# Antibody Fv variants against a Bradyrhizobium DUF6894 domain-containing protein

Target, a DUF6894 domain-containing protein from Bradyrhizobium: MPTIYFDILNDADTIIDDEGVELPDTCVAPQMALELLGQAILDGSRRGTPGVTKLELRDQNGPFLRVSAAVVIEKL

Starting Fv, numbered sequentially along each chain: VH: QITLKESGPTLVKPTQTLTLTCTFSGFSLSESGVKLSWIRQPPGKALEWLASIWLEVFKFYNPSLKSRLTVTKDTSKNQVVLTMTNMDPVDTATYYCARLLGTYFDYWGQGTLVTVSS VL: DIQMTQSPSSLSTSVGDRVTITCRASQDINKVLAWYQQKPGKAPKLLIYDASTLQSGVASRFSGSGSGTDFTFTISSLQPEDVATYFCQQHTLSSITFGQGTKLEIK

The predicted pose of the binder on its target:
Amino acid sequence: MPTIYFDILNDADTIIDDEGVELPDTCVAPQMALELLGQAILDGSRRGTPGVTKLELRDQNGPFLRVSAAVVIEKL
Amino acid sequence: QITLKESGPTLVKPTQTLTLTCTFSGFSLSESGVKLSWIRQPPGKALEWLASIWLEVFKFYNPSLKSRLTVTKDTSKNQVVLTMTNMDPVDTATYYCARLLGTYFDYWGQGTLVTVSS
Amino acid sequence: DIQMTQSPSSLSTSVGDRVTITCRASQDINKVLAWYQQKPGKAPKLLIYDASTLQSGVASRFSGSGSGTDFTFTISSLQPEDVATYFCQQHTLSSITFGQGTKLEIK
């Protein structure tokens, strides 16, 4: 059962997951990553620091998935 | 009906490890935006956030205490366990578990006073 | 880390008076601020979230305002049951901090 580490990276903060999560079915990891990314974006937007937020998944072999999002506000 | 209740020892000696259990009902940690958190309050002082768990598995820790804290959840039970190592008399406080909905705590347990004394 | 500073630290006033408590964040937190009431020996109770949104079941005499760094909590007409300590709270993924509290008494 692999352990997956979920790191959060944005301009203001880096949160390195030292503990990790044991996942019996790693097929759910992308959806879990998207939900965590959404929370991090909401938190960043609420602080008034929009930009690029990245979430990087690692296992014993190193990084294997990255999800990222950028909030762009265009004045019309 | 949402409830949370803290349980564990009320007296701990310096250097020992504290283990507290939060038993909750009426909600799931798999719900979007729902976290369970541990907060403490020394007598007469401000509340201090310790840790949160989200989606059953994601853990967030107060950076100043991270090396002493572990939060775990039994997937078969509505229980979250806080472990805090190397207790000191300054850690004497009421320990709460609370539901964090997005960015605010809408439901709190009654709290349990933990005294650290030789 | 974001520090929350409340003012005043204590307040004594009369039933029916308007009460104002302020909370200042050490950096811009937009509207990510909640207010709590805590009575002696009890857990905190959420009153207001997102700076100004009243929690369900909370009396309409309680209100909040502000954004950025300066926030205000108001009781429009103090009632005897409002004797408590009040405190603010901010949230980020890596930092949840509380104000030190304002003790409210009736003289």

Every structure and binding outcome described here was predicted by computation, and none was measured.

## The loops around target R46

The first candidate swapped V to T at light position 32, in CDR-L1, where the valine rested against target R46. It scored about level with the start, which remained the best design so far. The threonine only grazed target G44, and heavy T103 stopped packing against R46. Its similarity to valine in size may explain why it was tolerated.

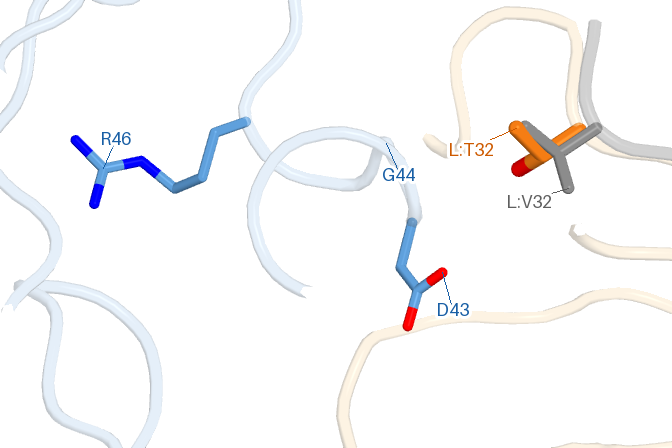
V to T at light position 32, with the old side chain gray, the new one orange, and target D43, G44 and R46 blue. In every panel, a dashed line is a polar contact in that particular model; the description keeps to bonds found in a majority of the models.

In CDR-H3, G to E at heavy position 102 replaced a glycine that hardly reached target R46. The swap was predicted to stabilize the complex and was carried forward. The glutamate lay against R46 and formed a salt bridge with it, while heavy S32 gained a hydrogen bond to target Q39 and heavy L55 left target E35. Pairing the arginine with an opposite charge was the likely benefit.

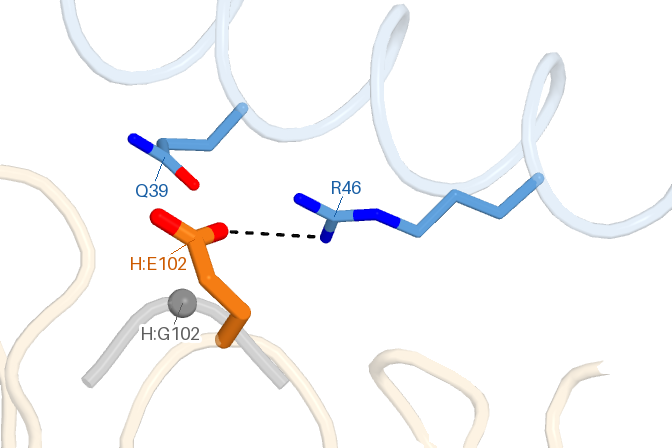
G to E at heavy position 102, with target Q39 and R46.

Light N30 hydrogen-bonded to the backbone of target R46 and leaned on target R47. With N to E at light position 30, the candidate scored below the best design so far. The glutamate kept R47 but hydrogen-bonded to target T49 instead. Among other shifts, light V32 lost contact with R46 and light T92 with R47. A looser hold on these arginines probably outweighed gains such as a salt bridge between heavy K35 and target D43.

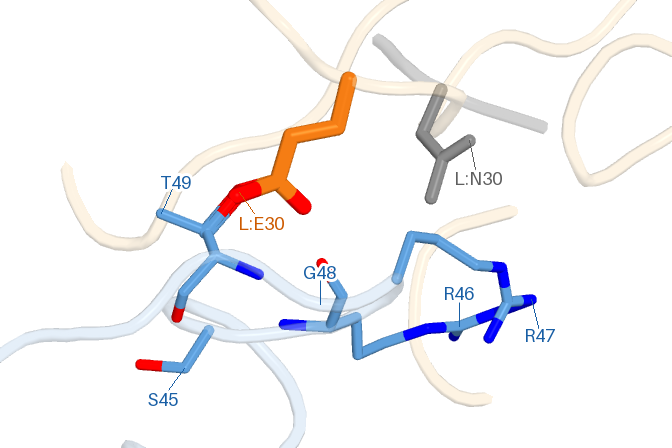
N to E at light position 30, with target S45 through T49.

The swap of T to R at heavy position 103 replaced a threonine that sat against target R46. This candidate was expected to be a weaker binder and was set aside. The new arginine merely brushed target L42, heavy E102 lost its packing and salt bridge with R46, and light N30 lost its bond to the R46 backbone. A long, positive side chain likely disturbed the arrangement around the target's own arginine.

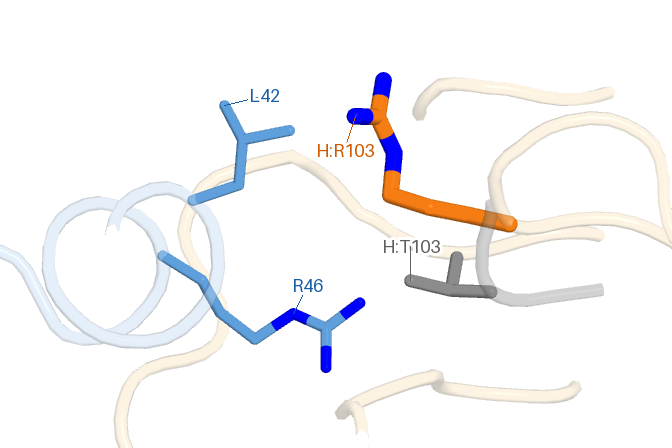
T to R at heavy position 103, with target L42 and R46.

Another candidate carried V to L at light position 32, where the valine now touched both target R46 and R47. It was a poorer predicted binder than the best design so far. Leucine reached both arginines and the heavy chain gained polar contacts, but light N30 lost its bond to the R46 backbone and light T92 came off R47. The extra bulk may have displaced these neighbors.

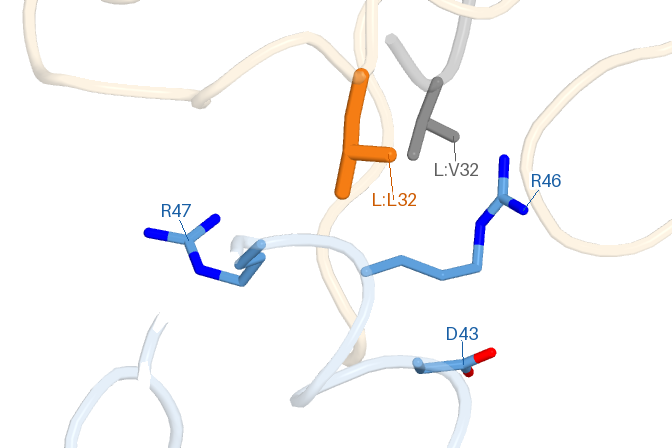
V to L at light position 32, with target D43, R46 and R47.

## CDR-H2 and the hydrophobic patch

Heavy F58 covered a nonpolar target patch made of F6, on a strand, and the helical M32 and L36. Swapping F to I at heavy position 58 was predicted to destabilize the complex. Isoleucine retained F6 and L36 but missed M32, and heavy S32, heavy K66 and light T92 also lost contacts. The smaller, branched side chain apparently could not span the patch as the ring had.

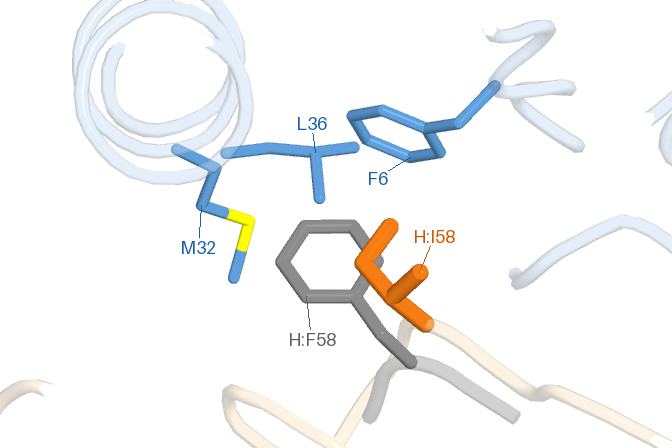
F to I at heavy position 58, with target F6, M32 and L36.

F to V at heavy position 58 removed the same ring from the same patch. It scored below the best design so far, so phenylalanine stayed. Valine also held target F6 and L36 without M32, and added packing by heavy L55 and V57 did not compensate. Both swaps suggested that this position needed reach as well as hydrophobicity.

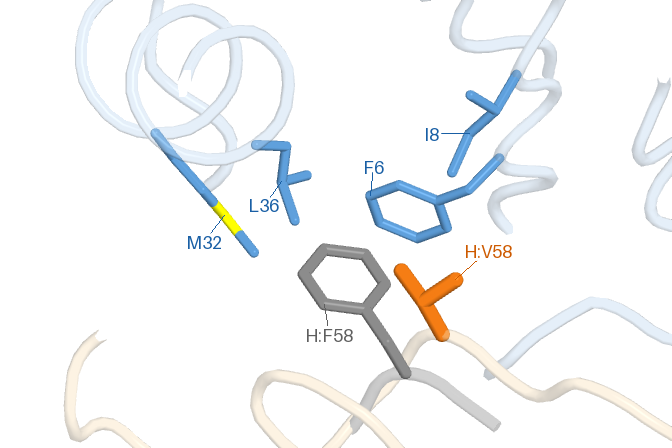
F to V at heavy position 58, with target F6, I8, M32 and L36.

## CDR-L1 and CDR-H3 beside the target's arginines

I to K at light position 29 changed a residue with only a glancing contact to target R46. Predicted binding was essentially unchanged, and the swap was not kept. Lysine skimmed target R46 and R47, while light N30 picked up target G48 and the backbone of light S94 bonded to target D13. Position 29 seemed too peripheral to matter much.

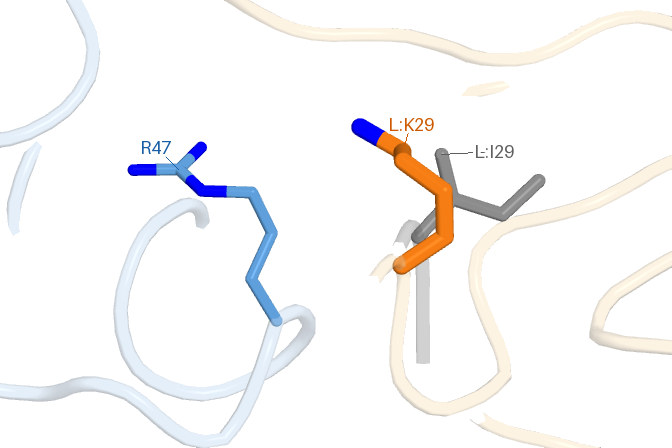
I to K at light position 29, with target R47.

Next came V to W at light position 32, again replacing the valine against target R46 and R47. The candidate scored far below the best design so far. No reliable binding arrangement emerged, so its contacts could not be read. With threonine tolerated and leucine unfavorable, the simplest inference was that the site had room for little more than valine.

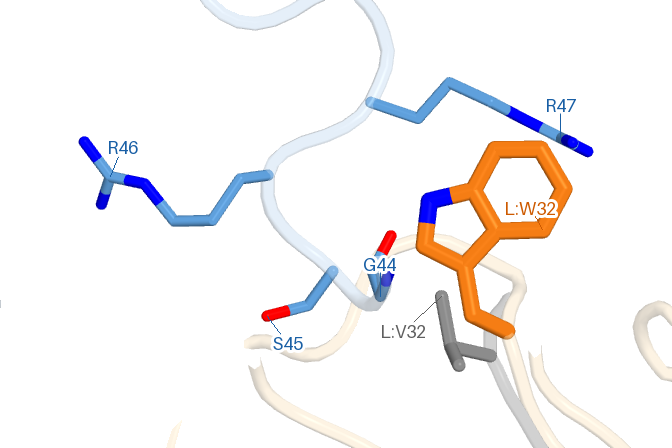
V to W at light position 32, with target G44, S45, R46 and R47.

With T to Y at heavy position 103, an aromatic ring replaced the threonine lying on target R46. The result was a poorer predicted binder. Tyrosine packed against R46 and hydrogen-bonded to target Q39 and the backbone of target D43, and light D50 gained a salt bridge to R46. However, heavy E102 no longer packed on R46. Arginine at position 103 had brought the same loss, suggesting that large residues here crowded the glutamate.

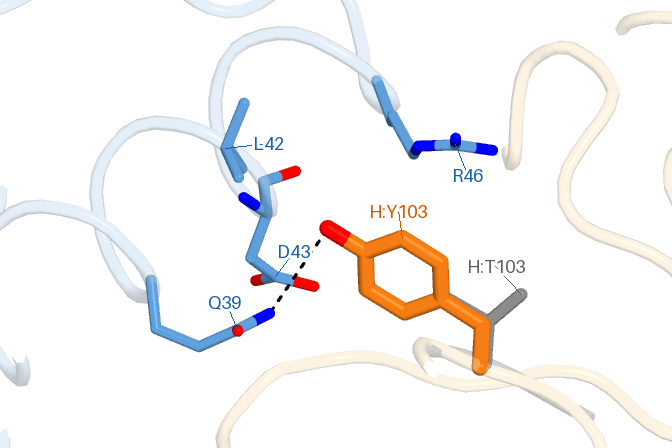
T to Y at heavy position 103, with target Q39, L42, D43 and R46.

T to S at heavy position 103 took a methyl group from that same neighbor of target R46. The candidate roughly tied with the best design so far, and threonine was retained. Serine hydrogen-bonded to R46 and left the other contacts intact, consistent with a preference for small side chains here.

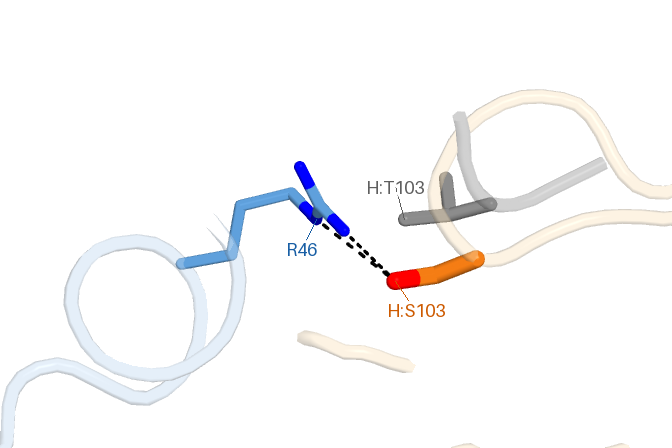
T to S at heavy position 103, with target R46.

## Across CDR-H2, CDR-H1 and CDR-L3

Heavy V57 lay against V21 in a target loop. The swap of V to D at heavy position 57 was predicted to destabilize the complex severely. Aspartate scarcely contacted V21. Placing a charge against a nonpolar residue was probably costly, and the acidic target residues nearby in that loop may have added repulsion.

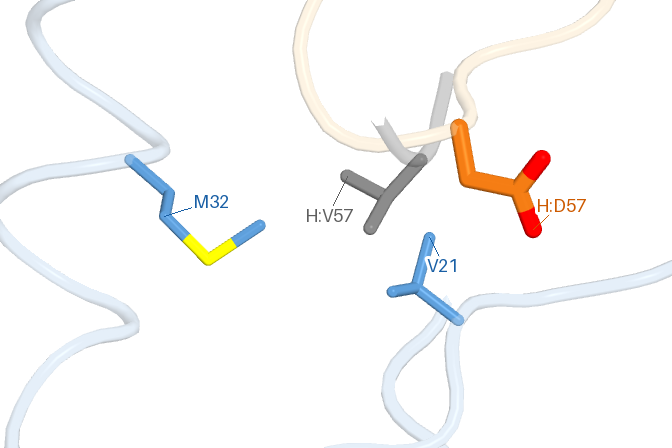
V to D at heavy position 57, with target V21 and M32.

In CDR-H1, S to R at heavy position 32 replaced the serine that hydrogen-bonded to target Q39. Expected binding stayed about the same, and the swap was not adopted. Arginine found no lasting partner on the target, while heavy W54 gained contact with target E35. The serine's bond appeared dispensable.

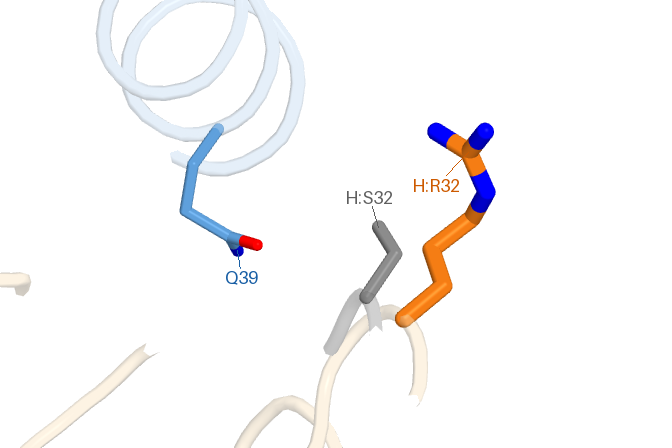
S to R at heavy position 32, with target Q39.

F to G at heavy position 60 removed a ring that touched target I15. This candidate scored on a par with the best design so far and did not replace it. Glycine made no persistent contact, and heavy W54 took over from heavy S32 in hydrogen-bonding to target Q39. The ring presumably contributed little, unlike that of heavy F58.

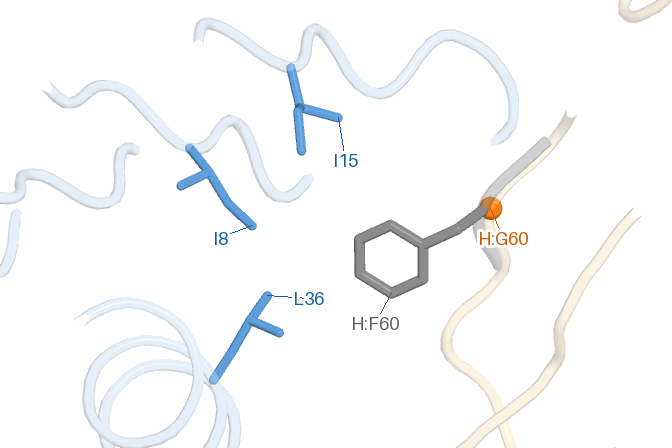
F to G at heavy position 60, with target I8, I15 and L36.

Light L93, in CDR-L3, nestled against the helical target residues A40 and D43. With L to H at light position 93, the Fv was expected to be a much weaker binder. It could not be placed on the target with confidence, so any explanation was tentative. A rigid, polar ring may have fitted poorly where leucine had covered the small, nonpolar A40.

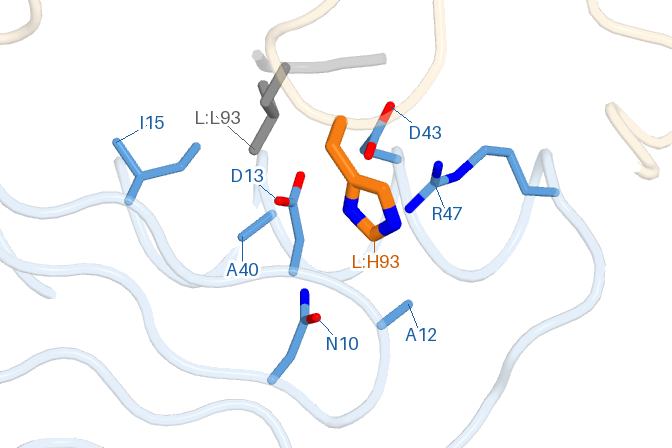
L to H at light position 93, overlaid on the earlier design's pose, with target residues including I15, A40, D43 and R47.

W to L at heavy position 54 exchanged a CDR-H2 tryptophan that contacted target L36 and Q39. The candidate scored above the best design so far and took its place. Leucine kept Q39 but not L36, and heavy L55 returned to target E35. The smaller side chain may have let the loop settle more comfortably against the helix.

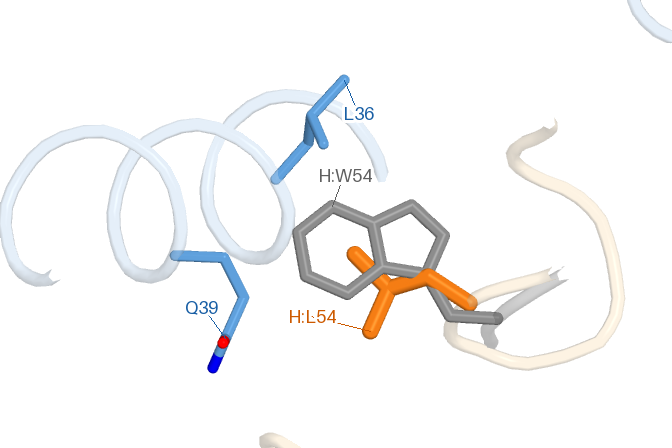
W to L at heavy position 54, with target L36 and Q39.

I to T at light position 96 altered a CDR-L3 residue with no consistent target contact. It gave a better predicted binder, and the swap was kept. Threonine also stayed clear of the target, although light L93 gained packing against target Q39. The contacts did not clearly explain the result, which may have reflected an indirect effect on loop shape.

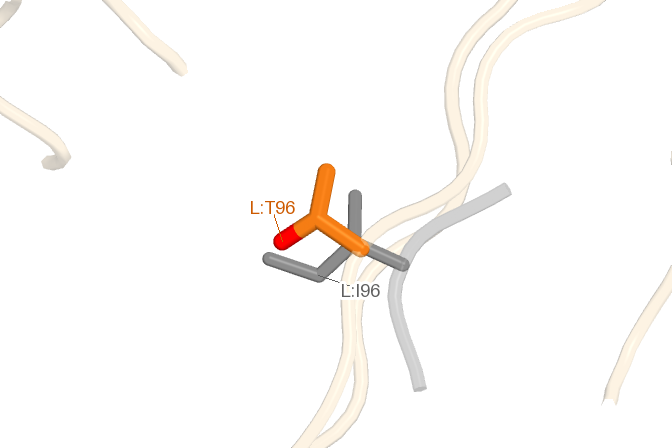
I to T at light position 96, with no target residue near enough to be drawn.

## The whole interface

The best design overall combined G to E at heavy position 102, W to L at heavy position 54 and I to T at light position 96. It scored far above the start, and its interface was predicted with confidence.

Its sequence: VH: QITLKESGPTLVKPTQTLTLTCTFSGFSLSESGVKLSWIRQPPGKALEWLASILLEVFKFYNPSLKSRLTVTKDTSKNQVVLTMTNMDPVDTATYYCARLLETYFDYWGQGTLVTVSS VL: DIQMTQSPSSLSTSVGDRVTITCRASQDINKVLAWYQQKPGKAPKLLIYDASTLQSGVASRFSGSGSGTDFTFTISSLQPEDVATYFCQQHTLSSTTFGQGTKLEIK

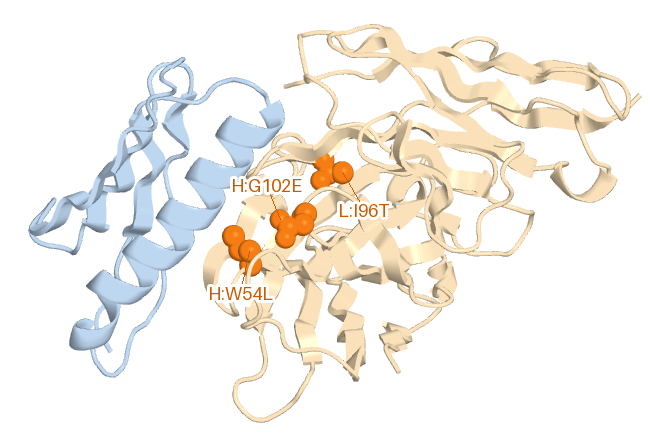
The final complex, with the target pale blue, the binder pale orange and the side chains that differ from the start as orange spheres.

Around target R46 and R47, the predictions favored glutamate at heavy 102, a small threonine or serine at heavy 103, a valine-sized residue at light 32 and asparagine at light 30. On the target's nonpolar and helical surfaces, they favored phenylalanine at heavy 58 across F6, M32 and L36, valine at heavy 57 against V21, and leucines at heavy 54 by Q39 and light 93 by A40. Threonine was preferred to isoleucine at light 96, away from direct contact. Heavy K59 and Y61 paired with target E19, and heavy K66 with target D18, though no swap tested them.

Light 29, heavy 32 and heavy 60 tolerated the swaps tried. The changes to avoid, according to the predictions, were added bulk at light 32 or heavy 103, a smaller aliphatic residue at heavy 58, an acid at heavy 57 or light 30, and histidine at light 93.